Designing a Helical Minibinder for a Fur-Family Regulator

The site on this Fur-family transcriptional regulator from Bacteroidales posed a problem of mixed chemistry: exposed nonpolar side chains lay among charged ones, and burying the first risked stripping water from the second.

Target sequence: MNNIIRIFASAMDEELCVKLLQQHGIKPTSNRILVVKALAEEEHPSSISELEKTILTIDKSGIFRSLMVLRKHHLVHSLEDGDGVVKYELCYSHDEDEDDDIHVHFYCERCHRVFCLHDLPIPQVELPEGYAMKTINYMVKGICPECSRRNSR

Starting minibinder, 90 residues in three helices: SPPDTEEARLLKAAIRRLARLIRASGAAGDTVDEEIAAALLRRLEGLEALVREYVPEHEEVQRMARRLRRGFDRYERQSERKKRRAAARQ

Computed backbone of the complex, before any changes:
């Protein structure tokens, strides 16, 4: 029963990861497929150290090299969490925007996870004359719902 | 709250992964979108069937699956708009 669900998810995810890499002009090497698959499995942006624990066949340097290629081709972007740790996630951005940070990020000060709140619009900002916006990082810090239920003190 | 069954846990994870892949599939490339759209649809239909078969009474998973379908429908509408714009420029 659960084996059917596992087999379905694994086989279809690999096919889709290959197609996503090709869509972004990236040769789908084994390491790149494994990194994309791991990023798709994570609910939250992941550090290289966290990915290394998930991808048992690639060390940190192999993961880093794959992430650099994925980021160069706009399949992945990076952000710093509230403690300055670099985290990576699959891009949600569109082809006309170069900025992959156009959604709200929430950093929980209790569990240290970054939550991507895709459905919340970032407030529009009008800049003074002479300023040209290239990107915006909108990070909210606080306590996530799970931590609020467990640690309401 | 009580822990989920193994089936519910696995299906939740699969739904979350597909939702992320749908969001990531919104990149440029008109011709590649058809292959990706078909692959996403096959996976979505497969997950919906598994949810109906193995967790028919699980309200949270049912809501997650419906939300996933709506996300795919948004993706598909966006892909069709890109195709029409590209065709109009031809």
């Amino acid at each position: 029963m659960n084996n059917i669900i596992r087999i379905f998810a694994s086989a279809m995810d690999e096919e889709l990861c290959v197609k996503l890499l090709q869509q972004h002009g990236i040769k789908p090497t084994s390491n790149r497929i494994l990194v994309v698959k791991a990023l798709a499995e994570e609910e939250h942006p992941s550090s290289i150290s966290e990915l290394e624990k998930t991808i048992l066949t690639i060390d940190k340097s192999g993961i880093f090299r794959s992430l650099m290629v994925l980021r160069k081709h706009h399949l992945v972007h990076s952000l710093e969490d509230g403690d300055g740790v670099v985290k990576y996630e699959l891009c949600y951005s569109h082809d006309e925007d170069e900025d992959d940070d156009i959604h709200v990020h929430f950093y929980c000060e209790r569990c240290h996870r970054v939550f991507c709140l895709h459905d919340l619009p970032i407030p529009q900002v009008e800049l003074p004359e002479g300023y040209a916006m290239k990107t915006i990082n909108y990070m909210v810090k606080g306590i996530c719902p799970e931590c609020s239920r467990r640690n309401s003190r | 709250s009580p822990p989920d069954t193994e089936e519910a846990r696995l299906l939740k994870a699969a739904i979350r992964r597909l939702a992320r892949l749908i969001r990531a599939s919104g990149a440029a490339g008109d011709t590649v979108d058809e292959e990706i759209a078909a692959a996403l649809l096959r996976r979505l239909e497969g997950l919906e069937a598994l949810v109906r078969e193995y967790v028919p009474e699980h309200e949270e998973v049912q809501r997650m699956a419906r939300r996933l379908r709506r996300g795919f429908d948004r993706y598909e509408r966006q892909s069709e708009r890109k195709k029409r714009r590209a065709a109009a420029r031809q």

All structures and effects on binding were computed, and none was tested experimentally. Each trial made substitutions in the template, meaning the best design so far. Substituted residues always belonged to the binder.

Trial 1. R16→L and R23→Y changed helix 1, where R16 had formed a salt bridge with target E43 and R23 had rested on target Y92. With these substitutions, predicted affinity decreased. No reliable complex emerged, so lost attraction to the acidic E43 was only a possible cause.

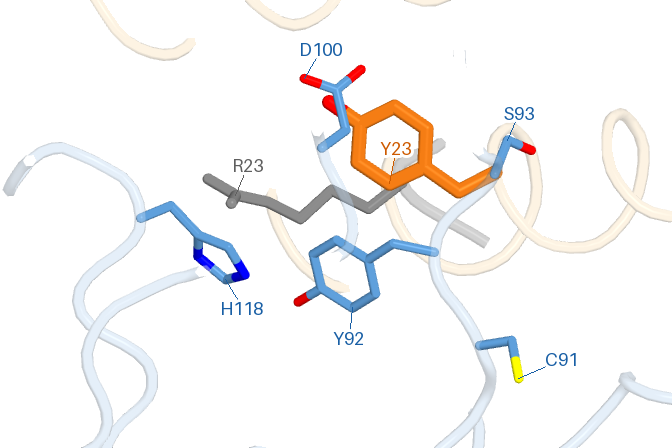
R23→Y near target C91, Y92 and S93, with the old side chain gray, the new one orange and target residues blue. Each close-up shows one of several predicted models, with close polar atoms joined by dashes; the text counts only contacts that most of the models share.

Trial 2. L21→Y and A24→P replaced a helix 1 leucine lying against target L16 and A40 and an alanine against target L90. Modelling suggested poorer binding. The new contacts were uncertain, but proline lacks the backbone hydrogen-bond donor that a helix needs and may have distorted it.

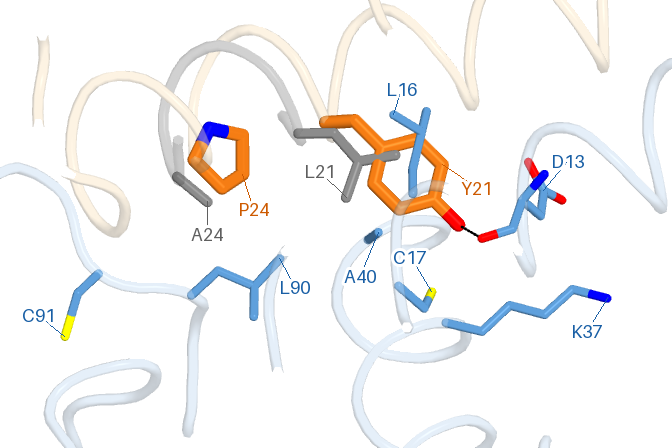
L21→Y and A24→P beside target L16, A40 and L90.

Trial 3. L10→Y altered a helix 1 contact with target I5 and R6, while R85→F altered a helix 3 residue that had grazed target E96. Adding the pair was expected to make binding much weaker. The binder could not be placed reliably, leaving it unclear whether the bulky, polar-tipped tyrosine or the lost charge was responsible.

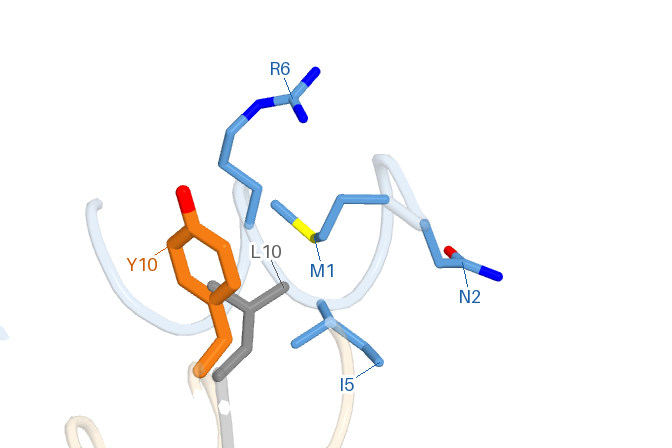
L10→Y beside target N2, I5 and R6.

Trial 4. Y54→E removed a helix 2 ring that had covered target M1, and K82→N shortened a helix 3 side chain just within reach of target D95. With both installed, the design was predicted to be a far inferior binder. Its position was unresolved, though lost nonpolar contact and a less positive charge could both have hurt against this acidic target.

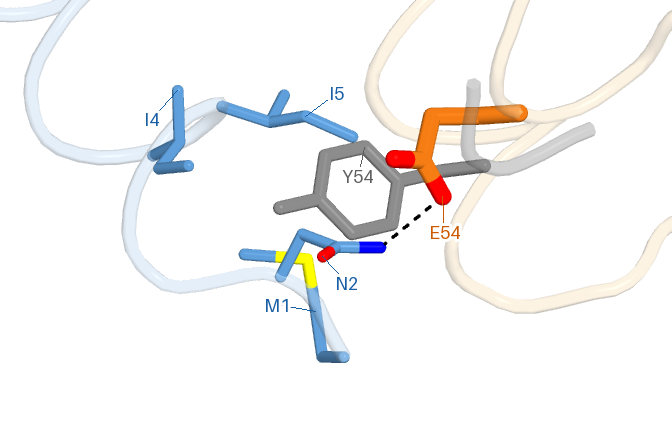
Y54→E near target M1, I4 and I5.

Trial 5. L11→V and A14→K fell in helix 1, where L11 had met target I5 and A14 had brushed target A9. Computed affinity dropped sharply. No dependable contacts could be read; valine may have been too short, or lysine may have brought a charge into nonpolar surroundings.

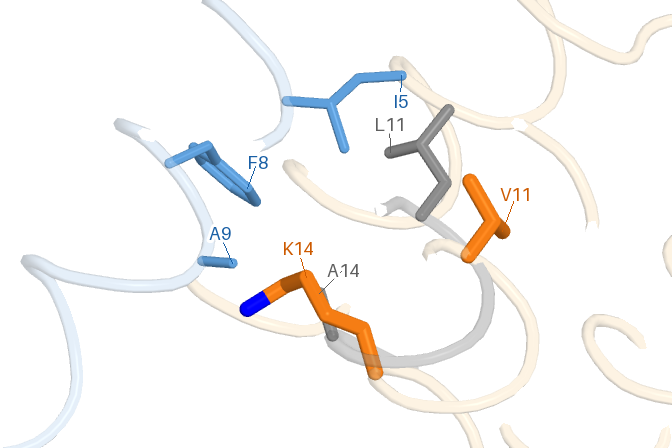
A14→K and L11→V facing target I5, F8 and A9.

Trial 6. E6→T and R16→Y neutralized two helix 1 residues. E6 had hydrogen-bonded to target N2 and paired with target R6, and R16 had paired with target E43. The calculation pointed to poorer binding. Lost salt bridges were a plausible cause, although no trustworthy arrangement was available to confirm it.

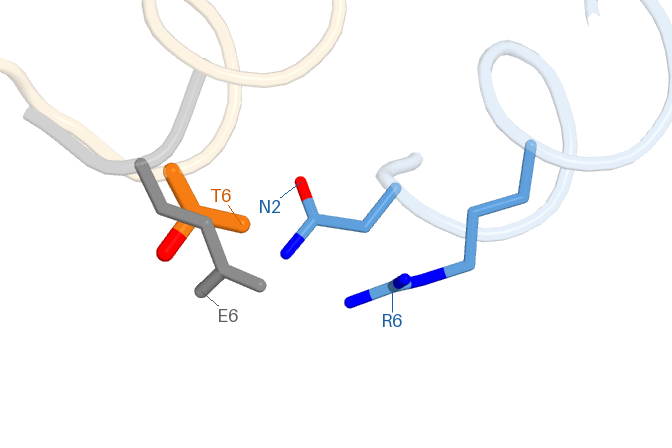
E6→T beside target N2 and R6.

Trial 7. L47→F and L50→Y enlarged helix 2 leucines that had both touched target F8, with L50 also reaching target I5. Together they were expected to weaken binding greatly. The geometry remained uncertain, but the rings may have crowded a space that suited leucine.

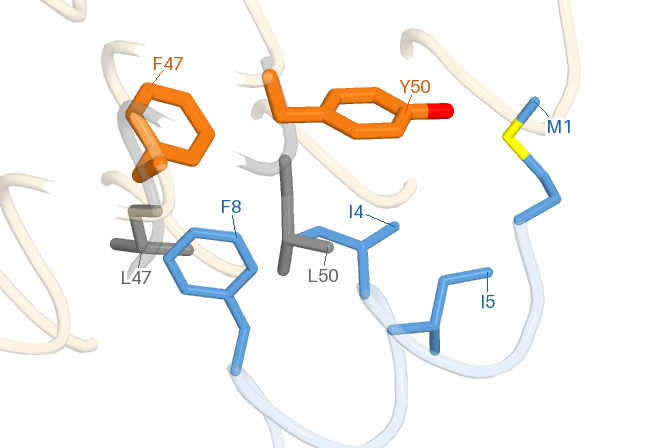
L50→Y and L47→F around target I5 and F8.

Trial 8. L21→P changed the helix 1 contact with target L16 and A40, and I36→M changed a helix 2 contact with target K19, L20 and Q23. The result was modelled as a much inferior binder. It had no well-defined placement. Proline in mid-helix was the likelier culprit, though methionine was never tried alone.

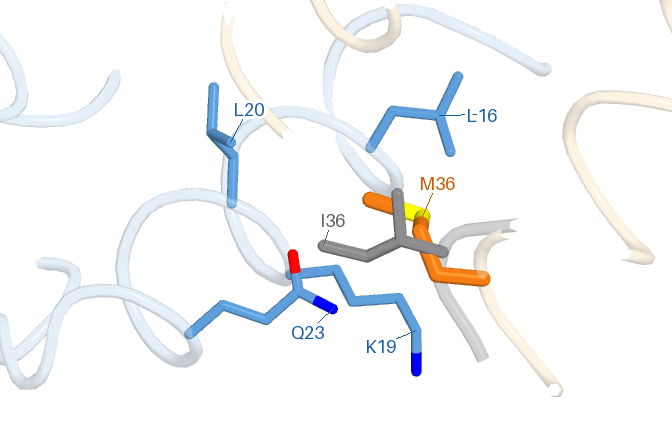
I36→M beside target K19, L20 and Q23.

Trial 9. E6→L and R23→P, toward opposite ends of helix 1, replaced the polar partner of target N2 and R6 and the arginine against target Y92. Predicted affinity fell steeply. Without a credible complex, a lost salt bridge and a disrupted helix remained reasonable guesses.

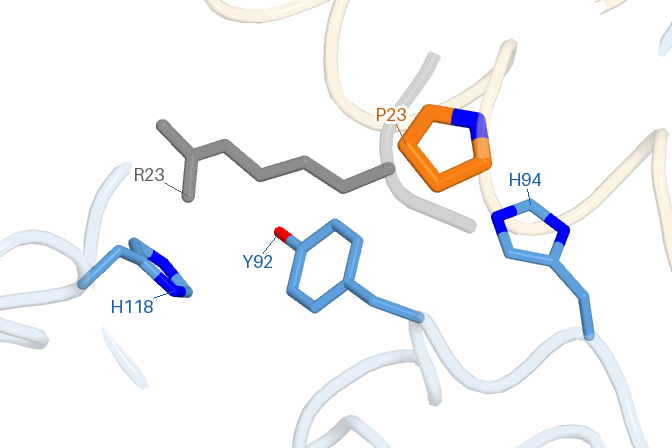
R23→P near target Y92, H94 and H118.

Trial 10. R17→Y in helix 1 and R43→M in helix 2 replaced arginines that had each paired with target D13. R17 had also touched target A40 and E41, while R43 had lain across target F8, M12 and L16 and hydrogen-bonded to the M12 backbone. Modelling indicated poorer binding, so the starting design was still the template. The new contacts were too uncertain to explain why.

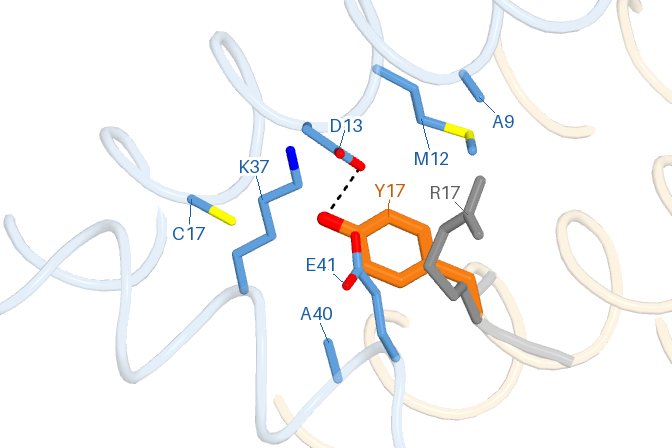
R17→Y among target D13, A40 and E41.

Trial 11. A14→V and R17→T changed the helix 1 alanine that had skimmed target A9 and the arginine contacting target D13, A40 and E41. Adding them was expected to make binding much tighter, and this design became the template. V14 now met target F8, while T17 kept contact with target A40 without the salt bridge. Binder R20 gained target Y92 but lost its hydrogen bond to the target E42 backbone, and binder R23 gained backbone hydrogen bonding with target S93. Compact side chains probably let the helix settle more snugly, though neither substitution could be credited alone.

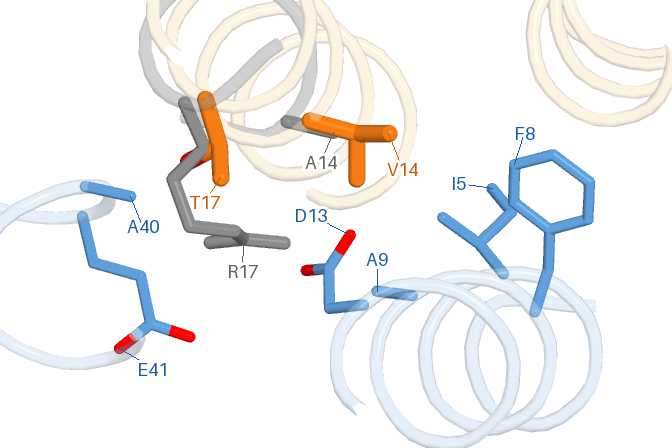
R17→T and A14→V facing target F8, A9, D13 and A40.

Trial 12. D33→S changed a loop residue in glancing contact with target Q23, and R43→Y replaced the helix 2 arginine that still lay on target F8, M12 and L16. With both installed, the design was predicted to be a superior binder and became the template. S33 settled against Q23. Y43 kept the arginine's packing and added contact with target A11 and E15, hydrogen-bonding to the A11 backbone and to E15. A ring with a polar tip seemed to suit this mixed surface, and the pair's gains apparently outweighed a lost salt bridge between binder E35 and target K19.

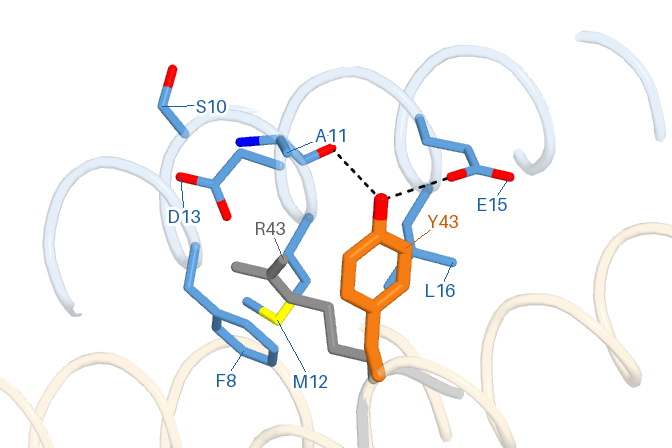
R43→Y among target F8, A11, M12, E15 and L16.

Trial 13. L11→M and R20→Y altered helix 1, where L11 had touched target I5. In this template R20 had contacted target A40, E43 and Y92 and again hydrogen-bonded to the target E42 backbone. Predicted affinity decreased, and the template was kept. M11 retained I5, while Y20 kept A40 and Y92 but shifted its hydrogen bond to the target L90 backbone. Binder R16 regained its salt bridge with E43, yet binder A24 and A27 lost target Y92 and S93, respectively. The ring may have nudged the helix end away from that target loop.

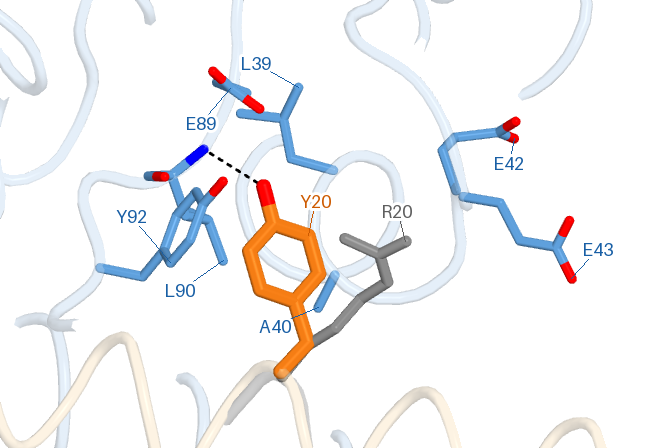
R20→Y among target A40, E42, E43, L90 and Y92.

Trial 14. L10→F replaced the helix 1 leucine against target N2, I5 and R6, and A28→G trimmed a loop residue against target Q23. Modelling suggested essentially unchanged binding, and neither was carried forward. F10 exchanged N2 for target A9, G28 made no lasting contact, and binder V14 lost target F8. The larger ring's contribution perhaps offset these losses.

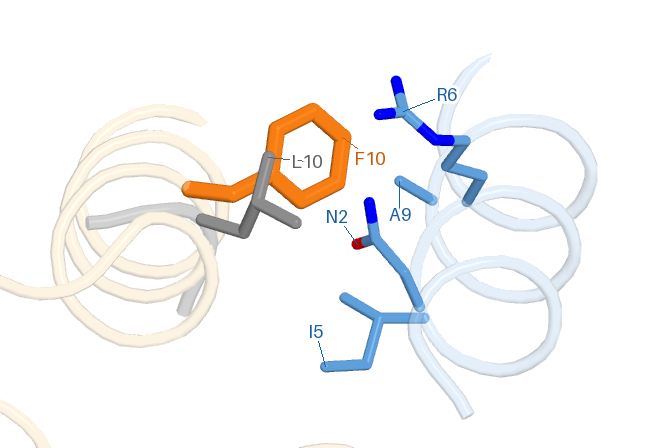
L10→F beside target N2, I5, R6 and A9.

Trial 15. L18→M and L21→F changed helix 1 leucines, the first against target M12 and the second against target L16 and A40. Adding them was expected to make little difference to binding, so the template stayed. Both kept their partners, and F21 also reached target D13, C17 and L20. Binder S25 and T31 gained hydrogen bonds to target Q23, and binder A28 met target H24. These added contacts did not explain the flat outcome.

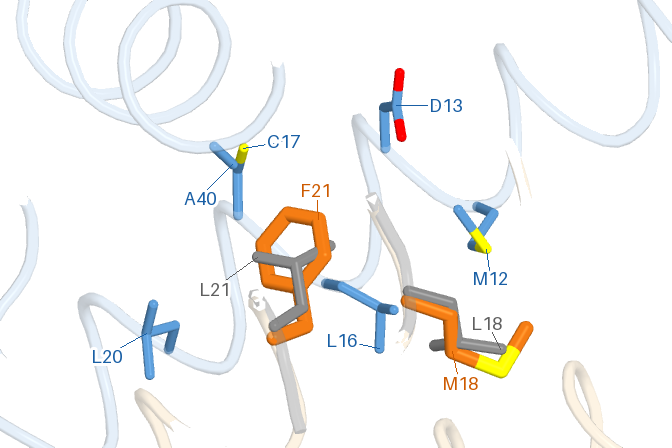
L21→F and L18→M facing target M12, L16, L20 and A40.

The best design overall came from trial 12. It carried A14→V, R17→T, D33→S and R43→Y and was predicted to bind far better than the starting design.

Final sequence: SPPDTEEARLLKAVIRTLARLIRASGAAGDTVSEEIAAALLRYLEGLEALVREYVPEHEEVQRMARRLRRGFDRYERQSERKKRRAAARQ

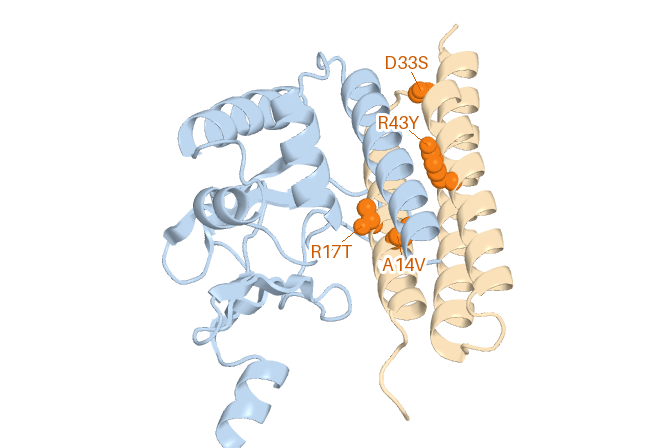
The final complex, with the target pale blue, the binder pale orange and side chains changed from the start as orange spheres.

The predictions favored a largely nonpolar center built from helices 1 and 2. Binder L10, L11, V14, L18, L47 and L50 covered target I5, F8 and M12, while binder L21, I36 and L40 covered target L16 and L20, and binder Y54 capped target M1. The preferred pairs were compact valine and threonine at binder positions 14 and 17, and a small neutral serine at 33 with a hydrogen-bonding tyrosine at 43. Salt bridges to target D13 appeared dispensable. At the rim, the predictions favored keeping binder E6 opposite target R6, and arginines at 16, 20 and 23 near the target loops bearing E43 and Y92.

They disfavored designs with proline in helix 1, lysine at 14, glutamate at 54, or aromatic rings at both 47 and 50. Phenylalanine at 10 or 21 was accommodated without predicted gain, whereas designs with tyrosine there fared worse. Because every trial changed two residues, each preference at a single position remained an inference.